# Side-chain changes in a minibinder against a Pontibacter DUF2383 domain

The site on this DUF2383 domain-containing protein from Pontibacter posed a problem of mixed chemistry: a largely helical surface on which aromatic and aliphatic side chains lay beside charged ones. A binder had to cover the nonpolar groups while accommodating the charges.

Target sequence: MNNSEKAVDVLQELNQFVNDRIEGYKHAASVTKDPAHASYYKDLINQSQNFSNEINSSISSMGGSTQNSTTAKGKIFRGWMDVKSSITGSDEEAVIKSNLTGEEWAQKAYNDALDHRGELPQNVVQMVEKQKQASLATCERLRQMKESAD

Starting binder sequence: ETKEERISKAAKNFIKLVAEVFKEIDDIDDDDDDDEDEAIELIRFVYEMFKELFELILKLLNN

Predicted starting complex, target first:
């Protein structure tokens, strides 16, 4: 497999987790009762959409097929959150914990992509590192929000 | 809509979703052991959710 084919595969996999972020924050925005949190989740939807667009642009420039699928695990997790909400109700801490789970998956996905940095163009590595740092900052803010929500 | 009807509808939708996701999983006979490990991890993930679901339903039926 040449470097372009490997780079496309790496980015396609990463983008699934970024799309999980999009769907996760859409769900959070739809269920939160806190207007400030809703506004923040909407900002994160937009950020995640921009991240996905950047990844797909890179895939396309390398001759790969773009796609906006989510992971199998993400789809099941979101369905489970709906079931659990129907049984126990949802609260703000539960919403934040769900978003933290998604960000932890995203952090692993960014790290897995960077394990392949020798096979990625330098501008792609810089993009992935920048998106990783934004996700890390989001994790930190979500942890602070979780402590305040109790 | 009653609480029991919401729970039943959500559980049915979850089961359908899980079934659809497993139908969409790529063919694992491409001889890659990593693909088999990923399927096993997903099965374990789903198992934990069904276990929690079953426990919640039992609590509802016993109340």
């Amino acid at each position: 497999m040449n470097n372009s084919e490997k780079a496309v595969d790496v980015l396609q996999e990463l983008n699934q987790f970024v799309n999980d972020r999009i769907e996760g924050y859409k769900h959070a925005a739809s269920v939160t009762k806190d207007p400030a949190h809703a506004s923040y989740y909407k900002d994160l939807i937009n950020q995640s959409q921009n991240f996905s667009n950047e990844i797909n642009s890179s895939i396309s420039s390398m001759g790969g097929s773009t796609q906006n699928s989510t992971t199998a695990k993400g789809k099941i997790f979101r369905g489970w959150m709906d079931v659990k909400s129907s049984i126990t109700g949802s609260d703000e801490e539960a919403v934040i914990k769900s978003n933290l789970t998604g960000e932890e998956w995203a952090q692993k996905a960014y790290n897995d992509a960077l394990d392949h940095r020798g096979e990625l163009p330098q501008n792609v590595v810089q993009m992935v590192e920048k998106q990783k740092q934004a996700s890390l900052a989001t994790c930190e803010r979500l942890r602070q929000m979780k402590e305040s929500a109790d | 809509e009653t609480k029991e009807e919401r729970i039943s509808k959500a559980a049915k939708n979850f089961i359908k979703l899980v079934a659809e996701v497993f139908k969409e999983i790529d063919d694992i006979d491409d001889d890659d052991d990593d693909d088999e490990d990923e399927a096993i991890e997903l099965i374990r993930f789903v198992y934990e959710m069904f276990k929690e679901l079953f426990e919640l339903i039992l609590k509802l039926l016993n109340n």

The 63-residue binder laid two helices against target residues Ile76, Phe77, Trp80, Val83 and Ile87, with target Lys73, Lys75 and Lys84 alongside. All structures and binding outcomes here were computed, and none was measured. Each design was made from and compared with the baseline, the best design up to that point.

## Design 1: L42G

Binder Leu42, in the second helix, rested against target Ala72, Lys73 and Ile76. Replacing it with glycine was predicted to leave binding about the same. Gly42 made no steady contact, and the binder shifted: its Arg6 formed a hydrogen bond to the backbone of target Ile87, and its Leu17 settled on Ile76, while other first-helix contacts were lost. The rearrangement may have offset the missing side chain. The change was not retained.

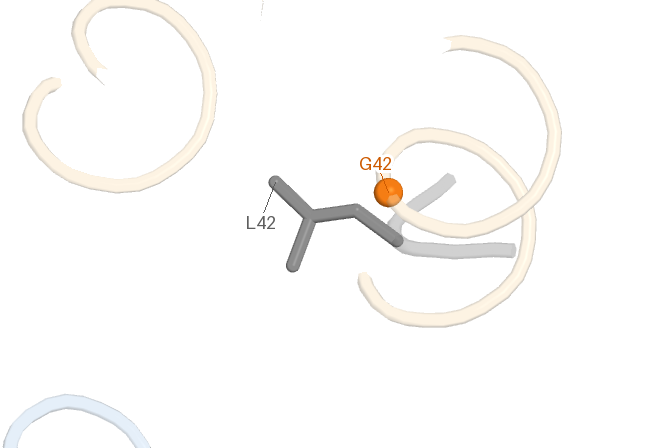
L42G, with the old binder overlaid on the new pose and no target residue near enough to draw; close-ups show old side chains in gray, new ones in orange and target residues in blue. In every panel, a dashed line is a polar contact in that particular model; a bond that most other predictions lack is treated as absent in the text.

## Design 2: R6Q

In the first helix, binder Arg6 only grazed target Ser86. Glutamine produced no appreciable change in predicted binding. It grazed the same serine, and binder Lys3 gained contact with target Ile87. Position 6 apparently contributed little in this pose, and arginine stayed.

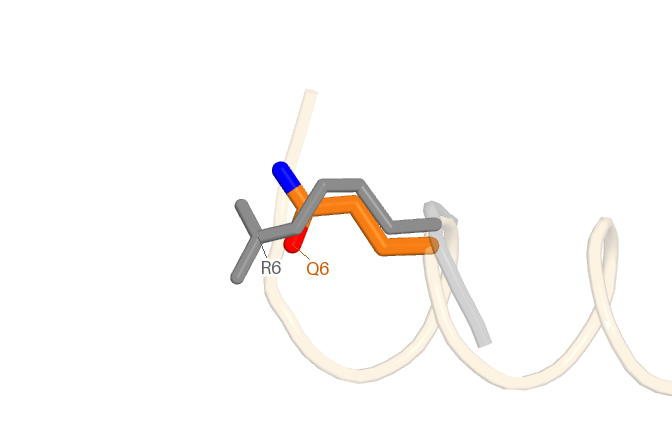
R6Q, with no target residue near enough to draw.

## Design 3: L17Q

Binder Leu17, in the first helix, lightly touched target Lys75, Ile76 and Gly79. Glutamine here was predicted to weaken binding. It still brushed Lys75 and Gly79 but no longer reached Ile76. A polar amide probably suited this nonpolar patch poorly, and the change was discarded.

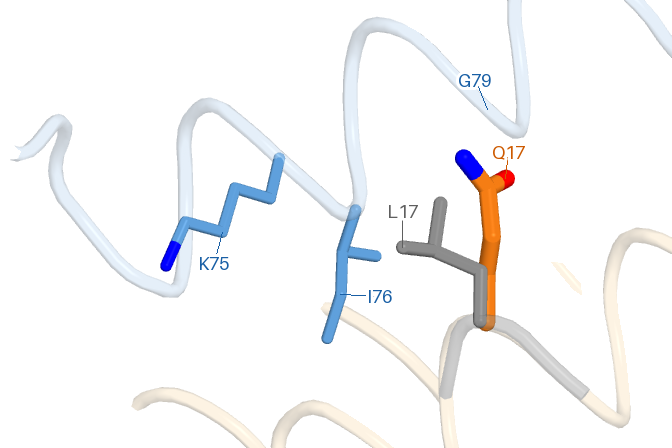
L17Q beside target Lys75, Ile76 and Gly79.

## Design 4: F45M

Binder Phe45, in the second helix, lay against target Lys73, Ile76, Phe77 and Trp105. The change to methionine was predicted to boost binding. Met45 retained only Lys73 and Ile76, but the first helix resettled. Binder Arg6 hydrogen-bonded to the Ile87 backbone, Lys9 met target Ser86, and Ala10 moved from Val83 to Ile87, while binder Ile7 left Ile87 and Phe14 left Ile76. A flexible nonpolar chain may have let the helices seat better than a rigid ring did. This design became the baseline.

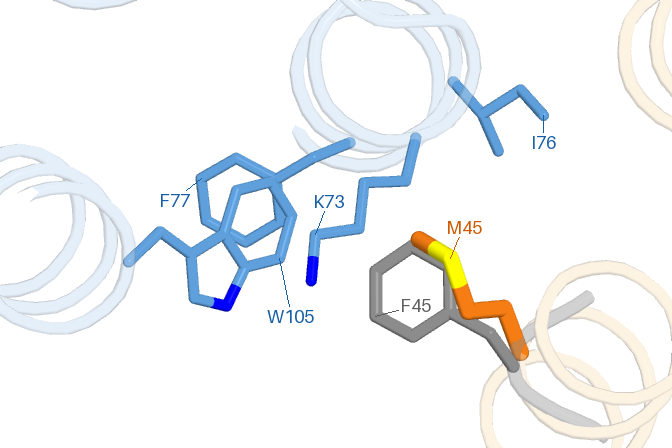
F45M with target Lys73, Ile76, Phe77 and Trp105.

## Design 5: L17M and V21A

In the new baseline, binder Leu17 contacted target Ile76, Gly79 and Trp80, and Val21, a helical turn away, contacted Ile76. Together, methionine and alanine were predicted to strengthen binding. Both kept their predecessors' partners. Binder Met45 and Met49 gained contact with target Phe77, although the salt bridge from binder Glu52 to target Lys84 was lost. A flexible chain beside a smaller one may have allowed a closer fit, but neither change could be credited alone. Both were carried into the baseline.

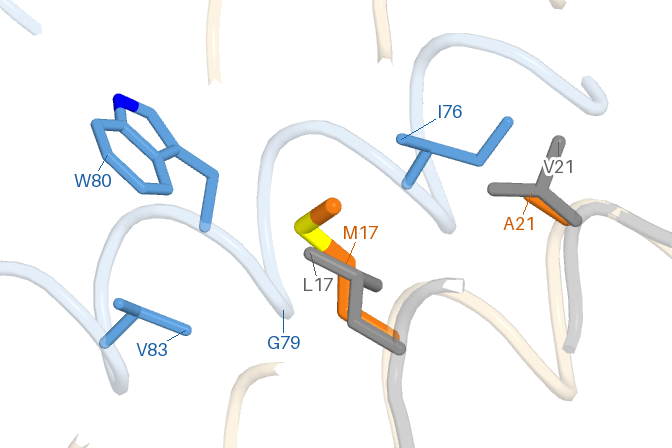
L17M and V21A with target Ile76, Gly79, Trp80 and Val83.

## Design 6: D34G and E52L

Both changes lay in the binder's second helix, where Asp34 had no steady target contact and Glu52 leaned on target Trp80. The pair was predicted to diminish binding sharply. Gly34 remained out of contact and Leu52 still met Trp80, but binder Arg6, Lys9 and Ala10 lost their hold on target Ser86 and Ile87. Glycine might have loosened the helix, or the charge at position 52 might have mattered; this design could not distinguish the two. Neither change was kept.

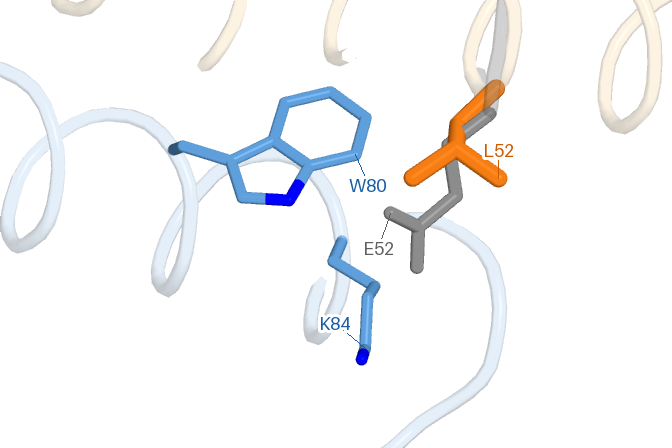
E52L with target Trp80 and Lys84.

## Design 7: M49F and E52L

Binder Met49 spanned target Ile76, Phe77 and Trp80, next to the contact between binder Glu52 and Trp80. With phenylalanine and leucine in their places, binding was predicted to weaken greatly. Both new residues kept the same partners, yet the first helix again lost its baseline contacts at target Ser86 and Ile87. Suspicion fell on E52L, shared with design 6, and the effect of Phe49 remained unresolved. The baseline stood.

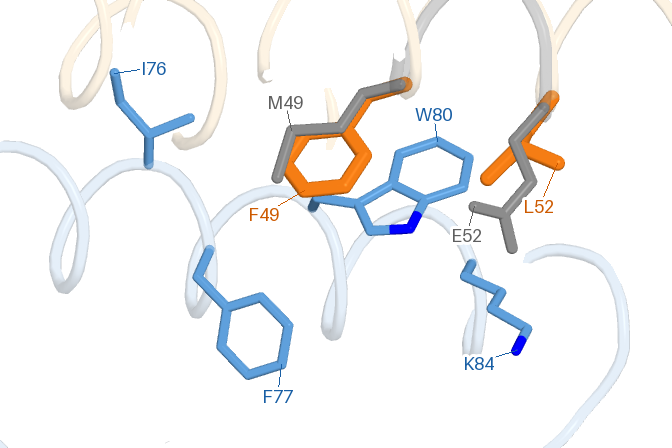
M49F and E52L with target Ile76, Phe77, Trp80 and Lys84.

## Design 8: E20Q

Binder Glu20, in the first helix, made only glancing contact with target Lys75. Predicted binding was essentially unchanged with glutamine. Gln20 lay more fully against the lysine, perhaps compensating for the lost charge attraction. The change was not adopted.

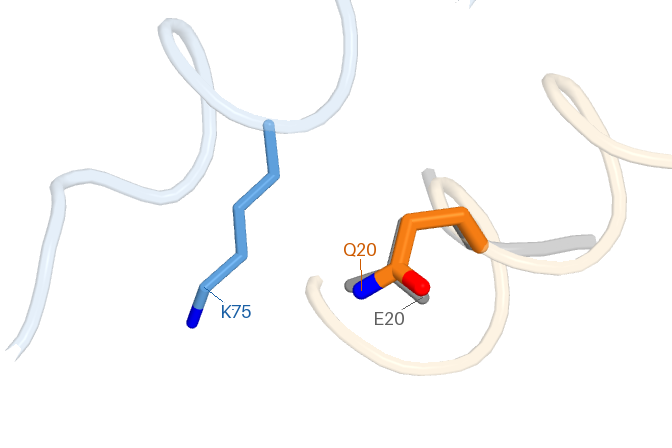
E20Q beside target Lys75.

## Design 9: E52L

Binder Glu52, resting on target Trp80, was changed to leucine by itself. This was predicted to diminish binding severely. Leu52 kept the Trp80 contact, while the first helix shifted as in design 6, giving up the Arg6 hydrogen bond and returning Ala10 to target Val83. E52L was therefore sufficient for a loss as large in kind as those of designs 6 and 7. Glutamate may have complemented nearby target Lys84 even without a steady salt bridge, and it was retained.

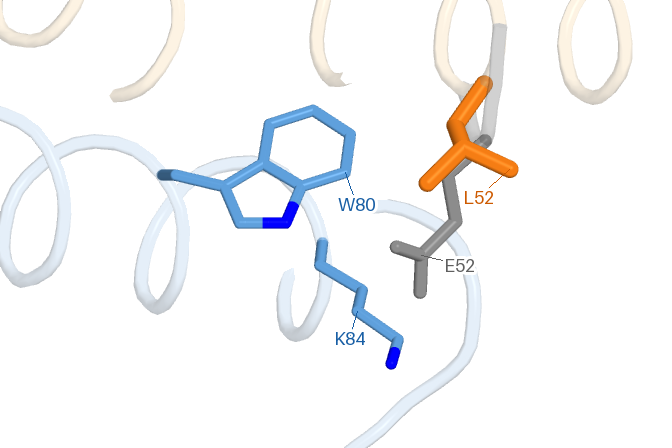
E52L with target Trp80 and Lys84.

## Design 10: F14Q and I57V

Binder Phe14, in the first helix, sat against target Trp80 and Val83, while Ile57, in the second, skimmed Ile87. The two changes had little net effect on predicted binding. Gln14 kept only Val83, and Val57 still skimmed Ile87. New contacts from binder Leu56 to Trp80 and from Glu20 to Lys75 may have made up for the ring. The baseline was unchanged.

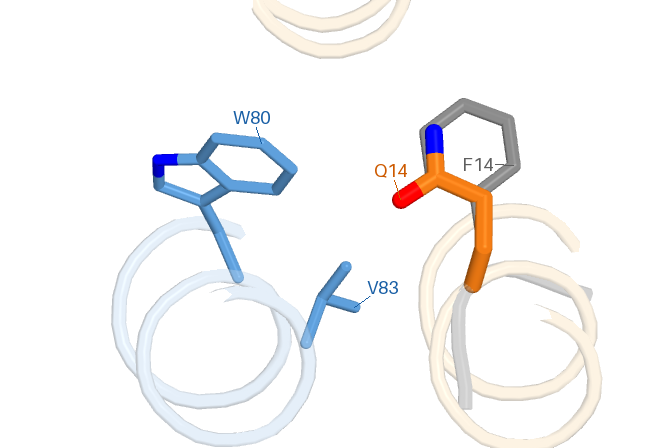
F14Q with target Trp80 and Val83.

## Design 11: A21V and M49I

Binder Ala21 touched target Ile76, and Met49 covered Ile76, Phe77 and Trp80. Restoring valine and introducing isoleucine was predicted to weaken binding. Val21 still met Ile76, but Ile49 reached only Trp80. Binder Phe14 lost Trp80 and Val83, and Met17 lost Ile76, although Glu52 gained a hydrogen bond to Trp80. The shorter, branched isoleucine probably lacked methionine's reach, but valine may also have contributed. Both changes were dropped.

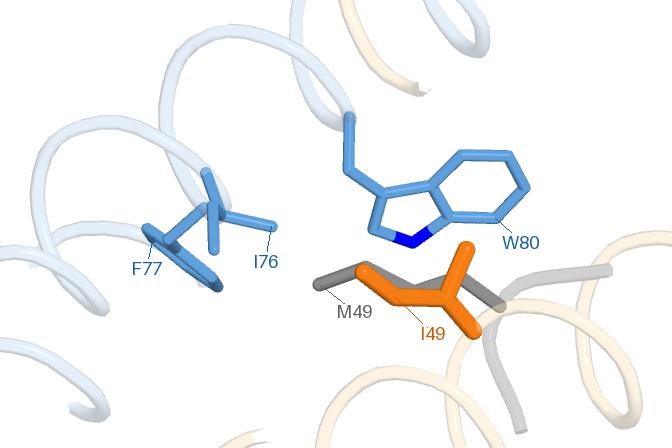
M49I with target Ile76, Phe77 and Trp80.

## Design 12: N63Q

Asn63, in the loop ending the binder, had no steady target contact. Glutamine was predicted to make no real difference to binding. It also stayed clear of the target, consistent with a conservative change outside the interface, and was not kept.

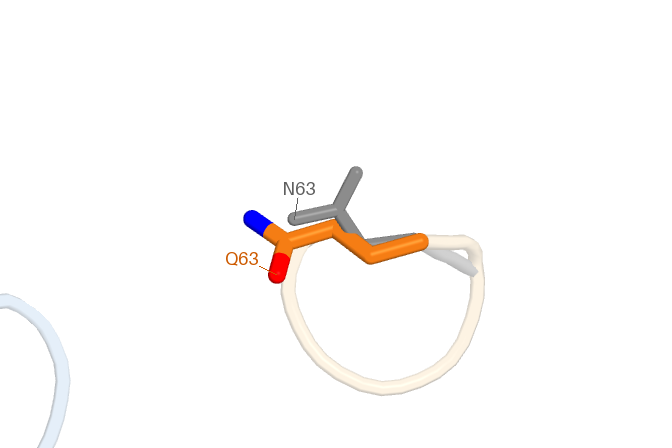
N63Q, with no target residue near enough to draw.

## Design 13: F14L

Binder Phe14, against target Trp80 and Val83, was changed to leucine. The change was predicted to weaken binding substantially. Leu14 kept both partners and added Ile76 and Gly79, but binder Arg6, Lys9 and Ala10 lost their contacts at Ser86 and Ile87. Loss of the ring alone was a poor explanation, since glutamine had been tolerated alongside I57V. Leucine may instead have drawn the helix into a less favorable position. Phenylalanine stayed.

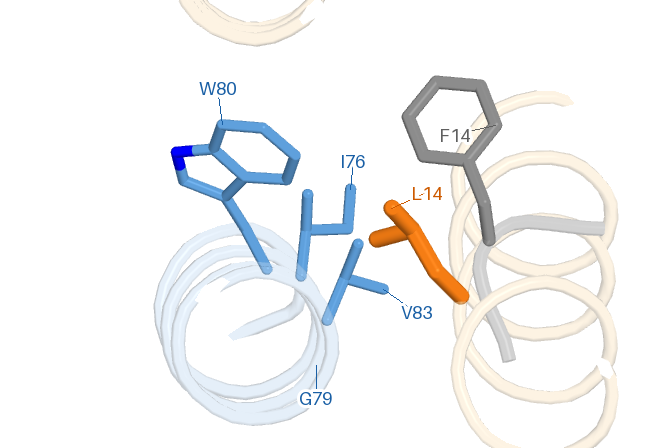
F14L, with the old binder overlaid on the new pose, beside target Ile76, Gly79, Trp80 and Val83.

## Design 14: A10H

Binder Ala10, in the first helix, fitted against target Ile87. Histidine was predicted to diminish binding. Its ring lay on Asp82 and Val83 instead, and binder Arg6, Lys9 and Asn13 lost their respective contacts with Ile87, Ser86 and Val83. The larger side chain probably displaced the helix, and it was not retained.

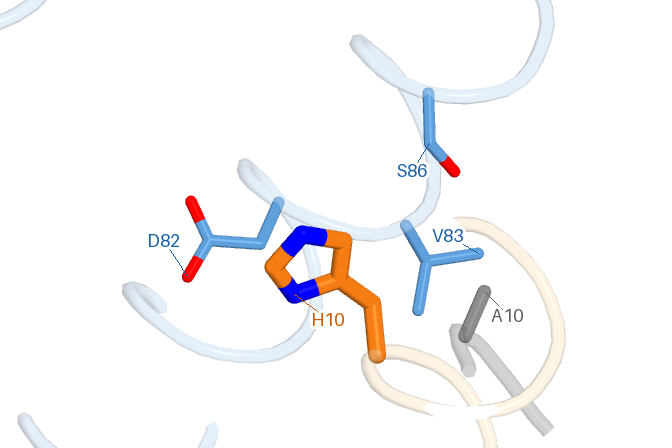
A10H, with the old binder overlaid on the new pose, beside target Asp82, Val83 and Ser86.

## Design 15: K9P

Binder Lys9 ran along target Ser86. With proline, binding was predicted to weaken markedly. Pro9 made no steady contact, the Arg6 hydrogen bond disappeared, and binder Ala10 moved from target Ile87 to Asp82. Proline lacks the backbone NH used in helical hydrogen bonding and probably distorted the first helix. The change was discarded.

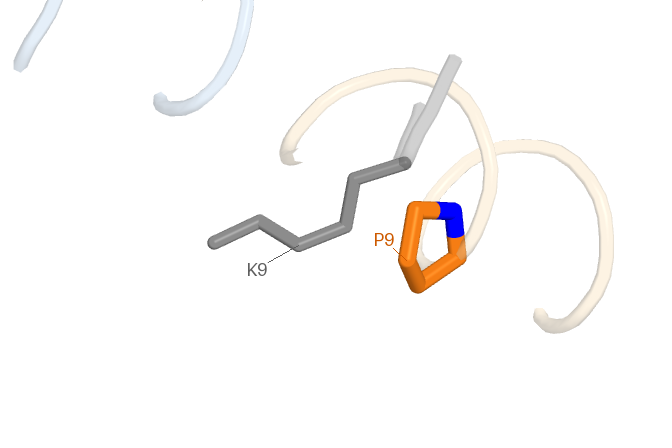
K9P, with the old binder overlaid on the new pose and no target residue near enough to draw.

## Design 16: E52Y

Binder Glu52, on target Trp80, was changed to tyrosine. This was predicted to diminish binding greatly, even though Tyr52 contacted both Trp80 and Lys84 and binder Leu56 gained Ile87. The added contacts did not explain the result. Tyrosine, like leucine, removed a negative charge near Lys84, which suggested a common cause. Glutamate remained.

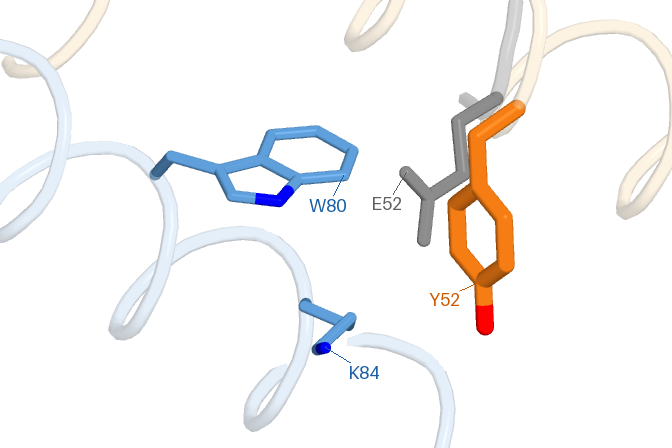
E52Y with target Trp80 and Lys84.

## Design 17: E20D and A21T

Binder Glu20 brushed target Lys75, and Ala21 touched Ile76. Aspartate and threonine together were predicted to weaken binding considerably. Asp20 lost contact, while Thr21 stayed on Ile76. Binder Arg6, Lys9 and Asn13 lost contacts, although Val46 gained Ile76 and the Glu52 salt bridge to Lys84 returned. Both new residues favor helices less than those they replaced, and threonine added branched bulk beside Ile76, but their effects could not be separated. Neither was kept.

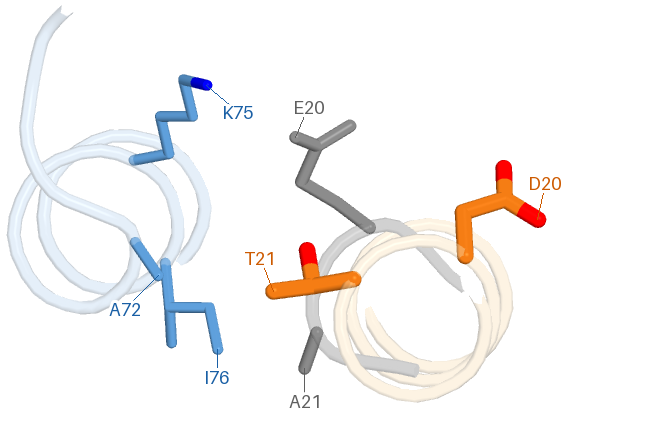
E20D and A21T with target Ala72, Lys75 and Ile76.

## Final design and requirements of the site

Design 5 was the best overall, carrying L17M, V21A and F45M. It was predicted to bind far more strongly than the starting binder, and its interface was modelled with confidence.

Final binder sequence: ETKEERISKAAKNFIKMVAEAFKEIDDIDDDDDDDEDEAIELIRMVYEMFKELFELILKLLNN

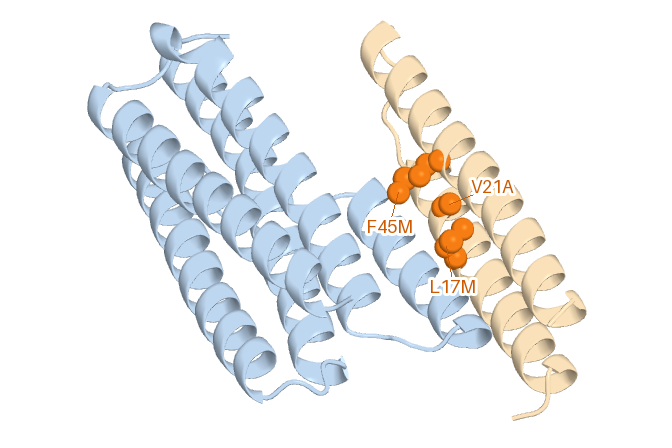
The final complex, with the target in pale blue, the binder in pale orange and side chains that differ from the start as orange spheres.

The predictions favored flexible nonpolar side chains over target Ile76, Phe77 and Trp80, supplied by methionines at binder positions 17, 45 and 49. In the final model, Met45 also reached target Lys73 and Trp105. Binder Phe14 and Leu53 covered Trp80 and Val83, Leu42 lay on Ile76, and Leu60 met Ile87. Small residues were favored at binder positions 10 and 21, though the evidence for position 21 came only from paired changes.

Around this core, the predictions favored glutamate at binder position 52 and a first helix seated with Arg6 hydrogen-bonded to the target's Ile87 backbone and Lys9 and Asn13 against Ser86. Binder Glu24 and Glu41 formed salt bridges with target Lys75 and Lys73, but their contributions were not tested.

The predictions argued against proline at binder position 9, histidine at 10, leucine at 14, glutamine at 17, and leucine or tyrosine at 52. Branched residues at 21 and 49 were also suspect. Extra contacts at a changed residue were no guarantee of stronger predicted binding.